Designing a minibinder against a YchJ family protein

How can a small protein grip a surface that is partly greasy and partly polar? This site, on a YchJ family protein from an unclassified Glaciecola, mixes leucines and aromatic rings with charged side chains and exposed backbone. A binder must cover the nonpolar parts without burying polar groups that then lack a partner.

The target sequence: MNQPQNCPCGSQQTFKLCCEPFICGLQVPATAEQLMRSRYSAYATLAYQYIADTYAELPRATLDANTLAAHDKATQWKALEVLQAQGDTVSFKAYYLADGQYYCMHEISQFVKENGQWRYLKGEMQNGAGKLDIGRNSACPCNSGKKFKRCCASA

The starting design, a 94-residue minibinder: SEKEKEEKEAKEELEEGIEALEKSIKFMPKSQKKAAEKILKLKDLLFKDFDDKKAAEYAREILEEAKEFPYPGHHGIFFFILGAAFRLLELREQ

Structure prediction before any mutation:
Amino acid sequence: MNQPQNCPCGSQQTFKLCCEPFICGLQVPATAEQLMRSRYSAYATLAYQYIADTYAELPRATLDANTLAAHDKATQWKALEVLQAQGDTVSFKAYYLADGQYYCMHEISQFVKENGQWRYLKGEMQNGAGKLDIGRNSACPCNSGKKFKRCCASA
Amino acid sequence: SEKEKEEKEAKEELEEGIEALEKSIKFMPKSQKKAAEKILKLKDLLFKDFDDKKAAEYAREILEEAKEFPYPGHHGIFFFILGAAFRLLELREQ
Repeated sequence: MNQPQNCPCGSQQTFKLCCEPFICGLQVPATAEQLMRSRYSAYATLAYQYIADTYAELPRATLDANTLAAHDKATQWKALEVLQAQGDTVSFKAYYLADGQYYCMHEISQFVKENGQWRYLKGEMQNGAGKLDIGRNSACPCNSGKKFKRCCASA
Repeated sequence: SEKEKEEKEAKEELEEGIEALEKSIKFMPKSQKKAAEKILKLKDLLFKDFDDKKAAEYAREILEEAKEFPYPGHHGIFFFILGAAFRLLELREQ
């Protein structure tokens, strides 16, 4: 029997009680942070239509779910750490494995409201982003409580 | 005029996106740096050369290449810039 899984976004709630209601359309995110967390969880659960639908109008005009899926196919999202969320901006670090290498996406993301609903507009990468050289004995960035060598590095 | 206001806004959005891309490019995987450099070249076509036909052609090429990028999460700035560029090109047409 499978246990309920913690939400990929790192909120310490289950996916069913945290991001799934937004992704499946039962609820609408009330804050930019809720939208950002749900979009991360959508990447982690391959819900690309939700990601496409929640872009602001300008970037949405040139993308679709198939394009997003193609971009994401070789990526394993490992952890999300929200650093600050205020108004229409969210600062975060997302950790992912791509091409056998571990990366940090450190971004300040800007959101806007369109017809009363939050949408992702754009982001700017910050210092500390890019390829990581994580020591095998260091704490794993996925927040499992395990060393990197016993967690994400062995996957 | 309203058209002139909309064109100015589209240009400012495009310039904003390009600035954000310029600050981000050093953190990108090698495969996305090449695409990012192509997007930055679009700036010259639109604002230096005013060659809208070549700019549109180049933007479509970049969009097709973006479908092959393996770098998740930063595609929003690419799509923001491309969206702004196509809107500016549309406003410059009759």

Every structure and every effect on binding here is computed, not measured. Each step changes the binder and is compared with the baseline, the best design so far.

1. What happens with tyrosine in place of Phe69, methionine in place of Phe79 and valine in place of Leu82? Phe79, on helix 4, lies against the target's Pro59, Thr62, Leu63, Thr67 and His71, while Phe69 grazes His71 and Leu82 grazes Thr62. The combination is predicted to impair binding, so the baseline stays. Val82 meets Thr62 and Tyr69 still grazes His71, but Met79 keeps only the target's Leu63 and loses a backbone hydrogen bond to Thr62. A flexible chain probably covers this patch less well than a broad ring.

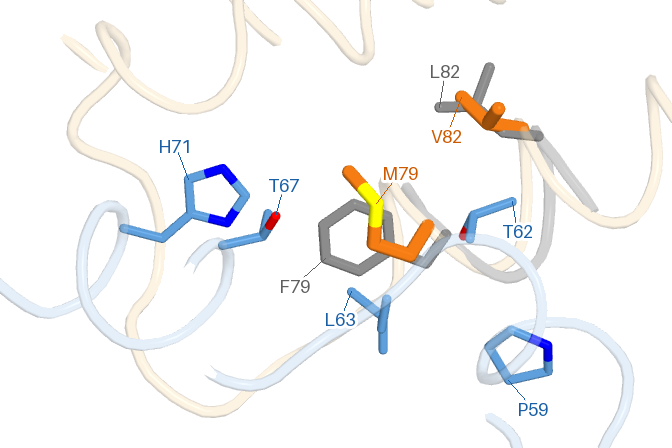
Methionine for Phe79 and valine for Leu82 near the target's Pro59, Thr62, Leu63, Thr67 and His71, with old side chains gray, new ones orange and target residues blue. Throughout, dashed lines are the polar contacts of just the one model drawn; the description keeps to bonds found in a majority of the models.

2. How does the binder fare with tyrosine in place of Phe27 and methionine in place of both Phe80 and Arg87? Phe27, on helix 1, covers the target's Met125, Gln126, Asn127 and Ala129. On helix 4, Phe80 touches the target's Leu58, Pro59, Leu121 and Lys122, and Arg87 touches Leu58. These changes are expected to hurt and are dropped. Tyr27 and Met87 keep the old contacts, whereas Met80 lets go of both leucines, making it the likeliest cause.

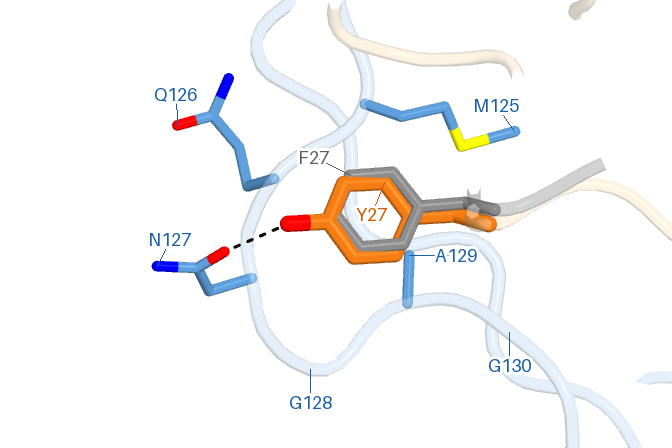
Tyrosine for Phe27 beside target residues Met125 to Gly130.

3. What about methionine in place of Phe79 with phenylalanine in place of Gly83? Phe79 has the broad footing described above, and Gly83, a turn along helix 4, skims the target's Leu58 and Thr62. The pair is predicted to impair binding severely, leaving no reliable placement of the binder. Met79 still gave a defined complex in step 1, so suspicion falls on a ring crowding the space where glycine had no side chain.

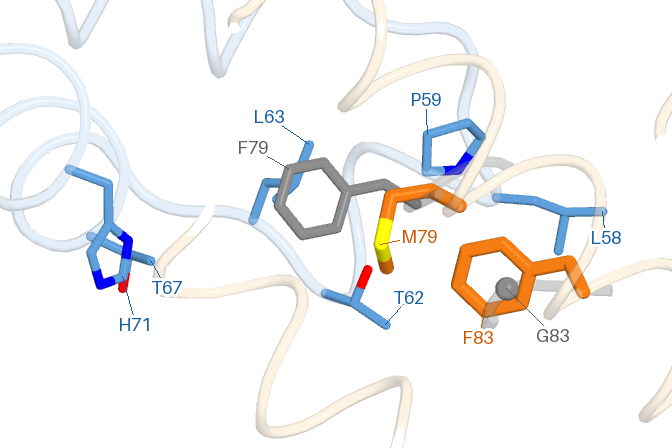
Methionine for Phe79 and phenylalanine for Gly83, with the target's Leu58, Pro59, Thr62 and His71.

4. How would phenylalanine in place of Leu63, serine in place of Ala66 and isoleucine in place of Gly83 turn out? On helix 3, the binder's Leu63 touches the target's Thr62 and the backbone of Ala66 hydrogen bonds to the target's His71; Gly83 skims Leu58 and Thr62. The set is expected to hurt badly, and the binder's position becomes uncertain. Bulk at 83 is common to this step and the previous one, suggesting that helix 4 needs a close approach, though the other changes may contribute.

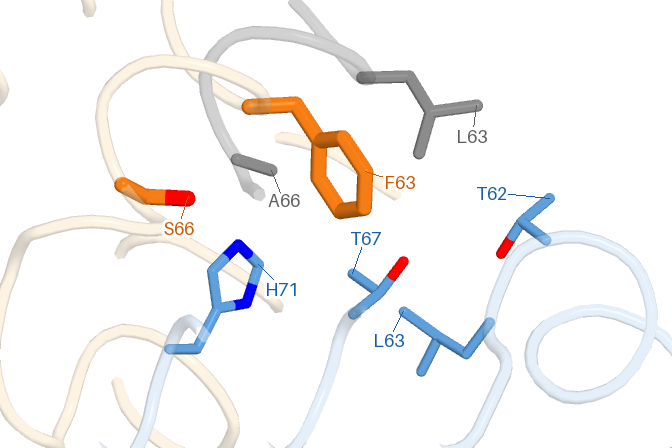
Phenylalanine for the binder's Leu63 and serine for Ala66, near the target's Thr62, Leu63, Thr67 and His71.

5. What follows from methionine in place of Phe27 and valine in place of Ile77? Phe27 spans the target's Met125 to Ala129, and Ile77, in the loop before helix 4, brushes the target's Lys122 and Gly123. Together they are predicted to impair binding, and neither is kept. Met27 retains just Gln126 and Asn127, and Val77 only brushes Gly123. Reduced coverage at either position could be responsible.

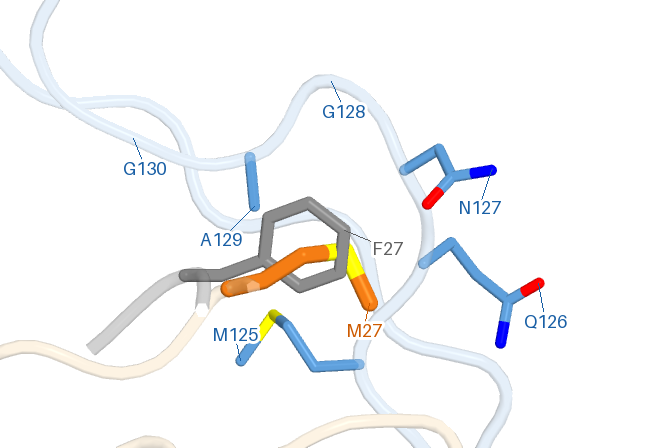
Methionine for Phe27 alongside target residues Met125 to Gly130.

6. What does alanine in place of Gly73 do alongside phenylalanine in place of Arg87? Gly73, in the same loop, lightly touches the target's Trp77, Met105 and Glu107, and Arg87 rests on Leu58. Predicted binding hardly moves, so the baseline stands. Ala73 grazes only Met105, and Phe87 takes over the contact with Leu58, which the binder's Glu13 loses. That contact seems to need carbon surface more than arginine's charge.

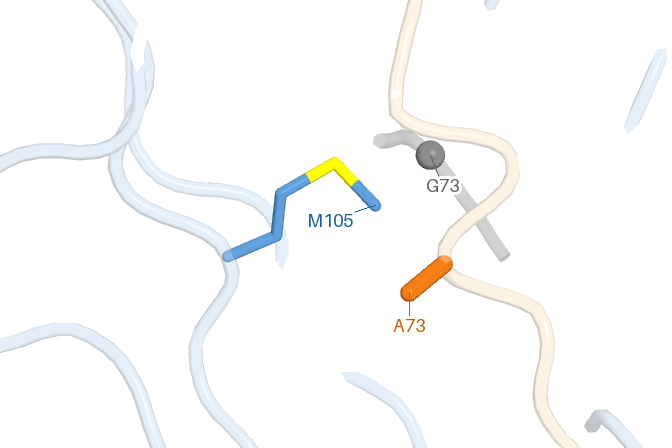
Alanine for Gly73 near the target's Met105, with the old binder laid onto the new pose.

7. How do isoleucine in place of Ala20, lysine in place of Glu37 and leucine in place of Tyr71 compare? Ala20, on helix 1, touches the target's Glu124; Glu37, on helix 2, has no lasting contact; and the loop residue Tyr71 grazes the target's His71. The trio is predicted to improve binding and becomes the baseline. Ile20 reaches Lys122 as well as Glu124, Leu71 settles against His71, and Lys37 stays clear. Added nonpolar contact is a plausible reason, since even charged residues offer carbon stems, but no single change can be credited.

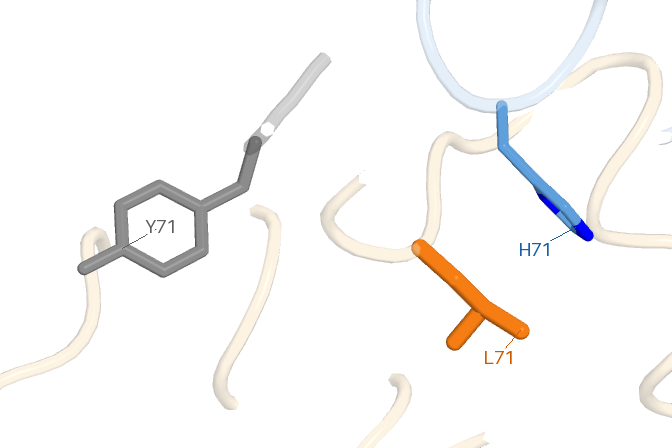
Leucine for Tyr71 by the target's His71, with the old binder laid onto the new pose.

8. What comes of arginine in place of Ser31 and leucine in place of Gly76? Ser31, on helix 2, brushes the target's Asp99, and the loop's Gly76 brushes the target's Tyr55, Tyr120 and Leu121. The pair is expected neither to help nor to hurt, and is left behind. Arg31 finds no steady partner, while Leu76 nestles against Tyr55, Pro59, Tyr120 and Lys122. The binder's Glu68 also gains the target's His71, and Leu71 gains Tyr43. These extra contacts leave the flat result unexplained.

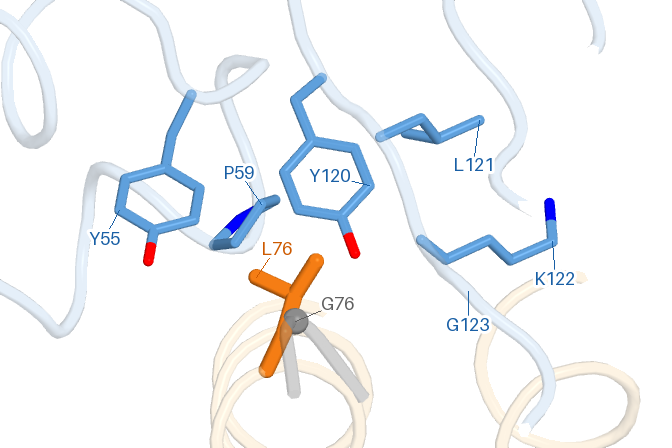
Leucine for Gly76 among the target's Tyr55, Pro59, Tyr120 and Lys122.

9. What if we put glycine in place of Ser24 and tyrosine in place of Arg87? Ser24, on helix 1, touches the target's Met125 and hydrogen bonds to its backbone, while Arg87 now only grazes Leu58. Binding is predicted to stay about the same, and the baseline holds. Gly24 gives up the hydrogen bond, and Tyr87 leans on Leu58 as the binder's Glu13 leaves it. Either the bond matters little or the ring offsets its loss.

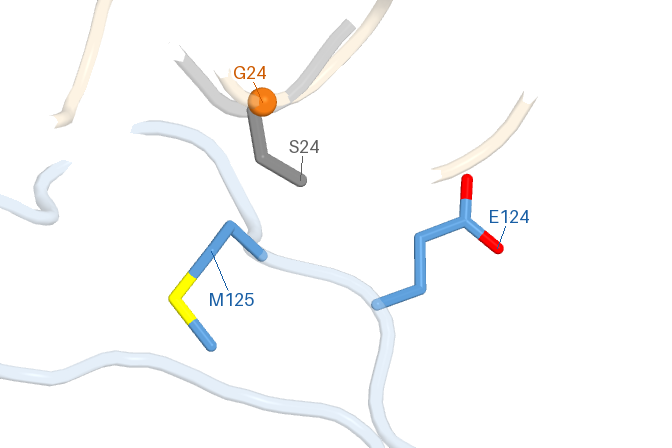
Glycine for Ser24 beside the target's Glu124 and Met125.

10. Where do tryptophan in place of Glu16 and tyrosine in place of Pro29 lead? Glu16, on helix 1, forms a salt bridge with the target's Lys122, and Pro29, in the following loop, touches the target's Tyr103. This is expected to hurt greatly and is discarded. Trp16 touches Lys122 but cannot pair with its charge. Tyr29 meets the target's Ala129 instead, and nearby contacts shuffle, with Ser24 no longer resting on Met125. The lost charge pair and the loss of proline's stiffness are both plausible causes.

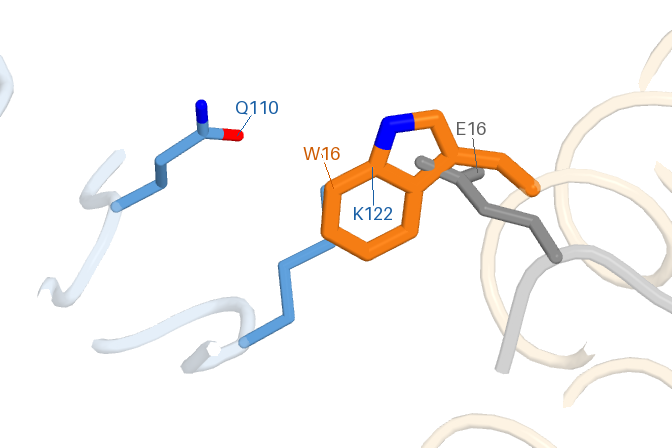
Tryptophan for Glu16 near the target's Gln110 and Lys122.

11. And tyrosine in place of Glu16 with glutamine in place of Phe80? Both old residues meet the target's Lys122, Glu16 through its salt bridge and Phe80 while also covering Leu58 and Leu121. A large loss of binding is predicted, with no trustworthy complex to inspect. Presumably it is costly to remove the lysine's charged partner while putting a polar amide against leucines.

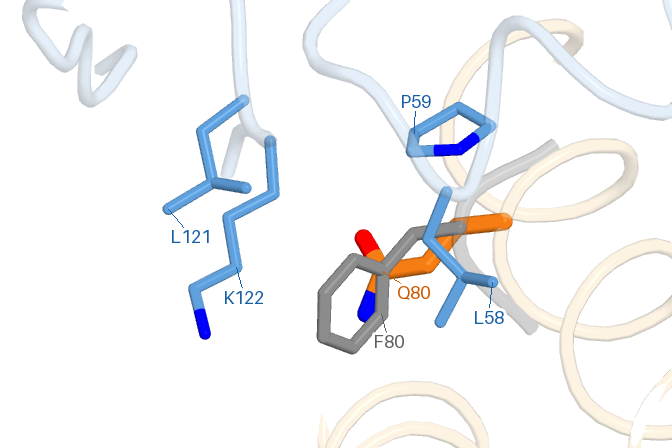
Glutamine for Phe80, with the target's Leu58, Pro59, Leu121 and Lys122.

12. How would leucine in place of Phe27, glutamine in place of Pro70 and proline in place of Ala84 behave? Phe27 covers the target's Met125 to Ala129, the loop's Pro70 touches the target's Ala74, and Ala84 grazes Leu58. They are predicted to impair binding heavily, and no dependable arrangement emerges. Proline lacks the backbone NH that a helix needs, so Pro84 may distort helix 4, though the other changes cannot be cleared.

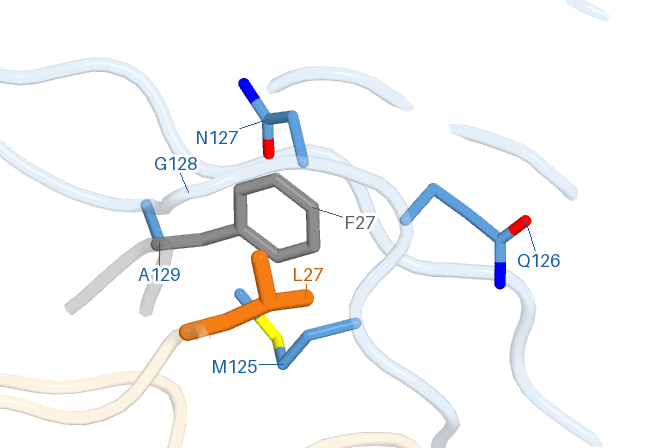
Leucine for Phe27, with target residues Met125 to Ala129.

13. What happens when methionine in place of Phe27 comes with glutamine in place of Leu71? Phe27 lies along the target's Met125 to Ala129, and Leu71 against the target's His71. Little difference in binding is expected, so the baseline remains. Met27 again keeps only Gln126 and Asn127, Gln71 turns to the target's Tyr96, and the binder's Ala84 firms up against Leu58. A ring at 27 thus looks dispensable here, hinting that Val77 had a part in step 5.

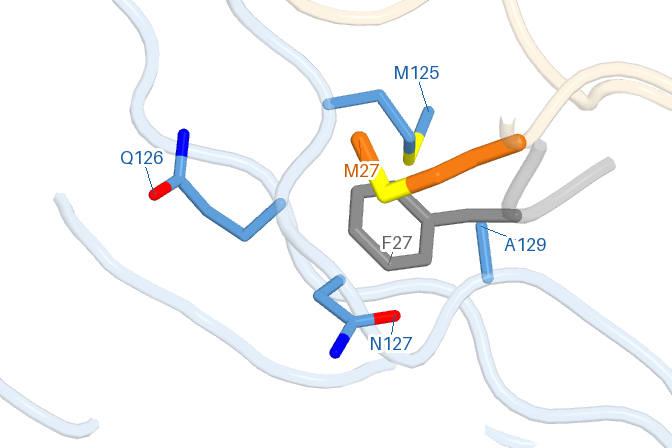
Methionine for Phe27 near the target's Met125, Gln126, Asn127 and Ala129.

14. What about lysine in place of Glu19 and proline in place of Leu71? Glu19, on helix 1, has no regular partner on the target, and Leu71 touches the target's His71. The pair is expected to help, and both changes enter the baseline. Pro71 meets the target's Trp77, the binder's Glu68 picks up His71, and Phe27 releases Ala129. Proline sits well against aromatic rings and may stiffen the loop, although Lys19, still without contacts, could contribute through charge.

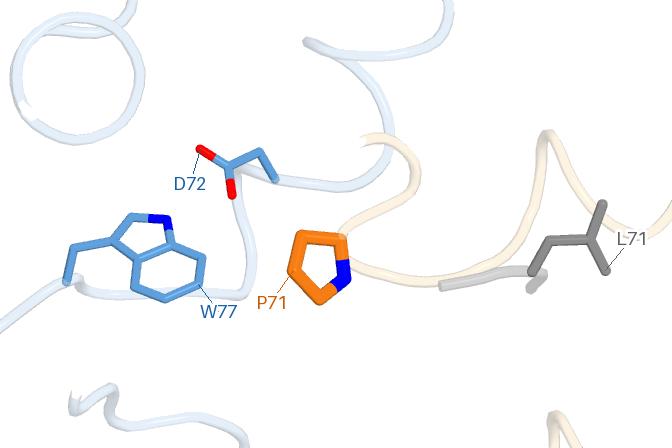
Proline for Leu71 near the target's Asp72 and Trp77, with the old binder laid onto the new pose.

15. How does the design respond to alanine in place of Ser24 and phenylalanine in place of Glu68? Ser24 hydrogen bonds to the backbone of the target's Met125, while Glu68, on helix 3, touches the target's His71 and bonds to it through its own backbone. The changes are predicted to impair binding and are set aside. Both hydrogen bonds vanish: Ala24 still touches Met125, but Phe68 merely grazes His71. Because step 9 tolerated losing the serine, Phe68 is the stronger suspect.

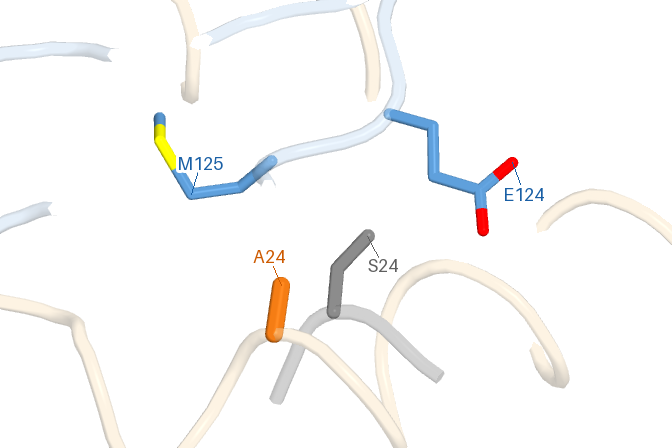
Alanine for Ser24 beside the target's Glu124 and Met125.

16. What results from phenylalanine in place of Glu16 and glutamate in place of Lys67? Glu16 pairs with the target's Lys122, and Lys67, on helix 3, touches the target's Thr67 and makes a backbone hydrogen bond to His71. This is expected to hurt, so neither is adopted. Phe16 touches Lys122 without a salt bridge, Glu67 has no steady contact, and the binder shifts, breaking Ser24's hydrogen bond. Every aromatic tried at 16 accompanies a setback, which points to the salt bridge, though none was tried alone.

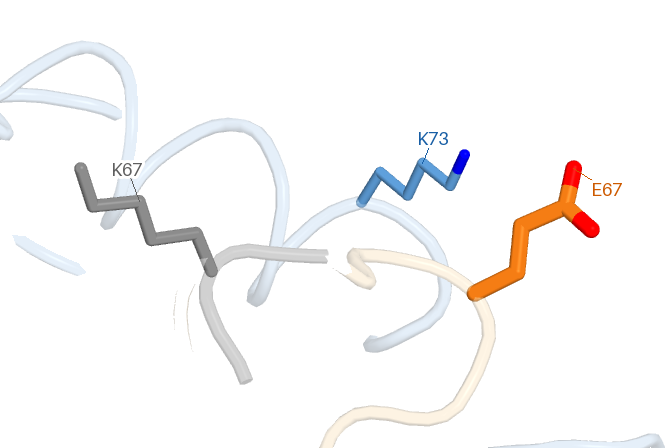
Glutamate for Lys67 near the target's Lys73, with the old binder laid onto the new pose.

17. What do lysine in place of Ile77 and asparagine in place of Arg87 bring? Ile77 now rests on the target's Lys122, and Arg87 on Leu58. They are predicted to impair binding sharply, and the binder cannot be placed with confidence. Lys77 would probably set one positive charge beside another, and asparagine may be too short and polar to cover the leucine.

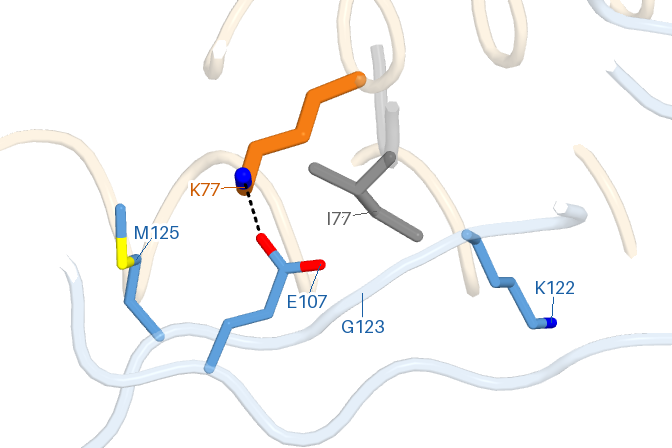
Lysine for Ile77, with the target's Glu107, Lys122, Gly123 and Met125.

18. What happens with glutamate in place of Lys5 and isoleucine in place of Glu7? Both old residues sit early in helix 1, with no steady hold on the target. The pair is predicted to improve binding and becomes the baseline. Neither new residue engages the target, yet the binder's His75 now touches the target's Tyr120 and hydrogen bonds to Glu107, while Lys67 loses its bond to His71. Any effect seems indirect, and the contacts do not reveal how it arises.

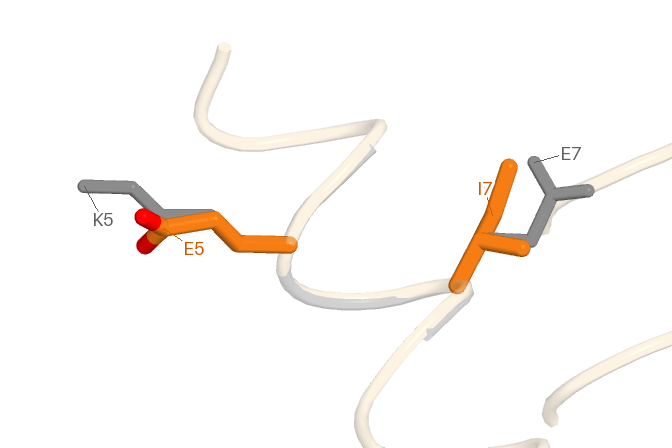
Glutamate for Lys5 and isoleucine for Glu7, with no target residue close enough to be drawn.

The best design carries Glu5, Ile7, Lys19, Ile20, Lys37 and Pro71, from steps 7, 14 and 18. It is predicted to bind far better than the start, with a confidently modelled interface.

Its sequence: SEKEEEIKEAKEELEEGIKILEKSIKFMPKSQKKAAKKILKLKDLLFKDFDDKKAAEYAREILEEAKEFPPPGHHGIFFFILGAAFRLLELREQ

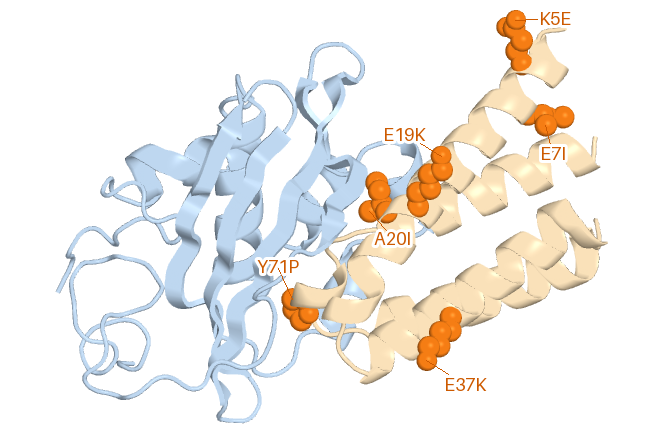
The final complex, with the target pale blue, the binder pale orange and side chains that differ from the start as orange spheres.

What does this target want from a binder? Since the changes always came in groups, each preference is an inference. On helix 4, the predictions favor phenylalanines at 79 and 80 against the target's Leu58, Pro59, Leu63 and Leu121, with glycine at 83 and a long or aromatic side chain at 87. On helix 1, they favor glutamate at 16 to pair with the target's Lys122 and isoleucine at 20 across Lys122 and Glu124. Positions 24 and 27, by the target's Met125, appear more forgiving.

Helix 3 seems best left with Lys67 and Glu68 facing the target's Thr67 and His71. In the following loop, the favored design sets Pro71 and Pro72 against the target's Tyr43, Thr75 and Trp77, and rests Ile77 on Lys122. His75 hydrogen bonds to the target's Glu107, and the backbone of Gly76 to Glu107, Tyr120 and Gly123.

The predictions argue against bulk at 83, proline within helix 4, methionine at 79 or 80, polar amides at 80 or 87, aromatics at 16 or 68, and lysine at 77.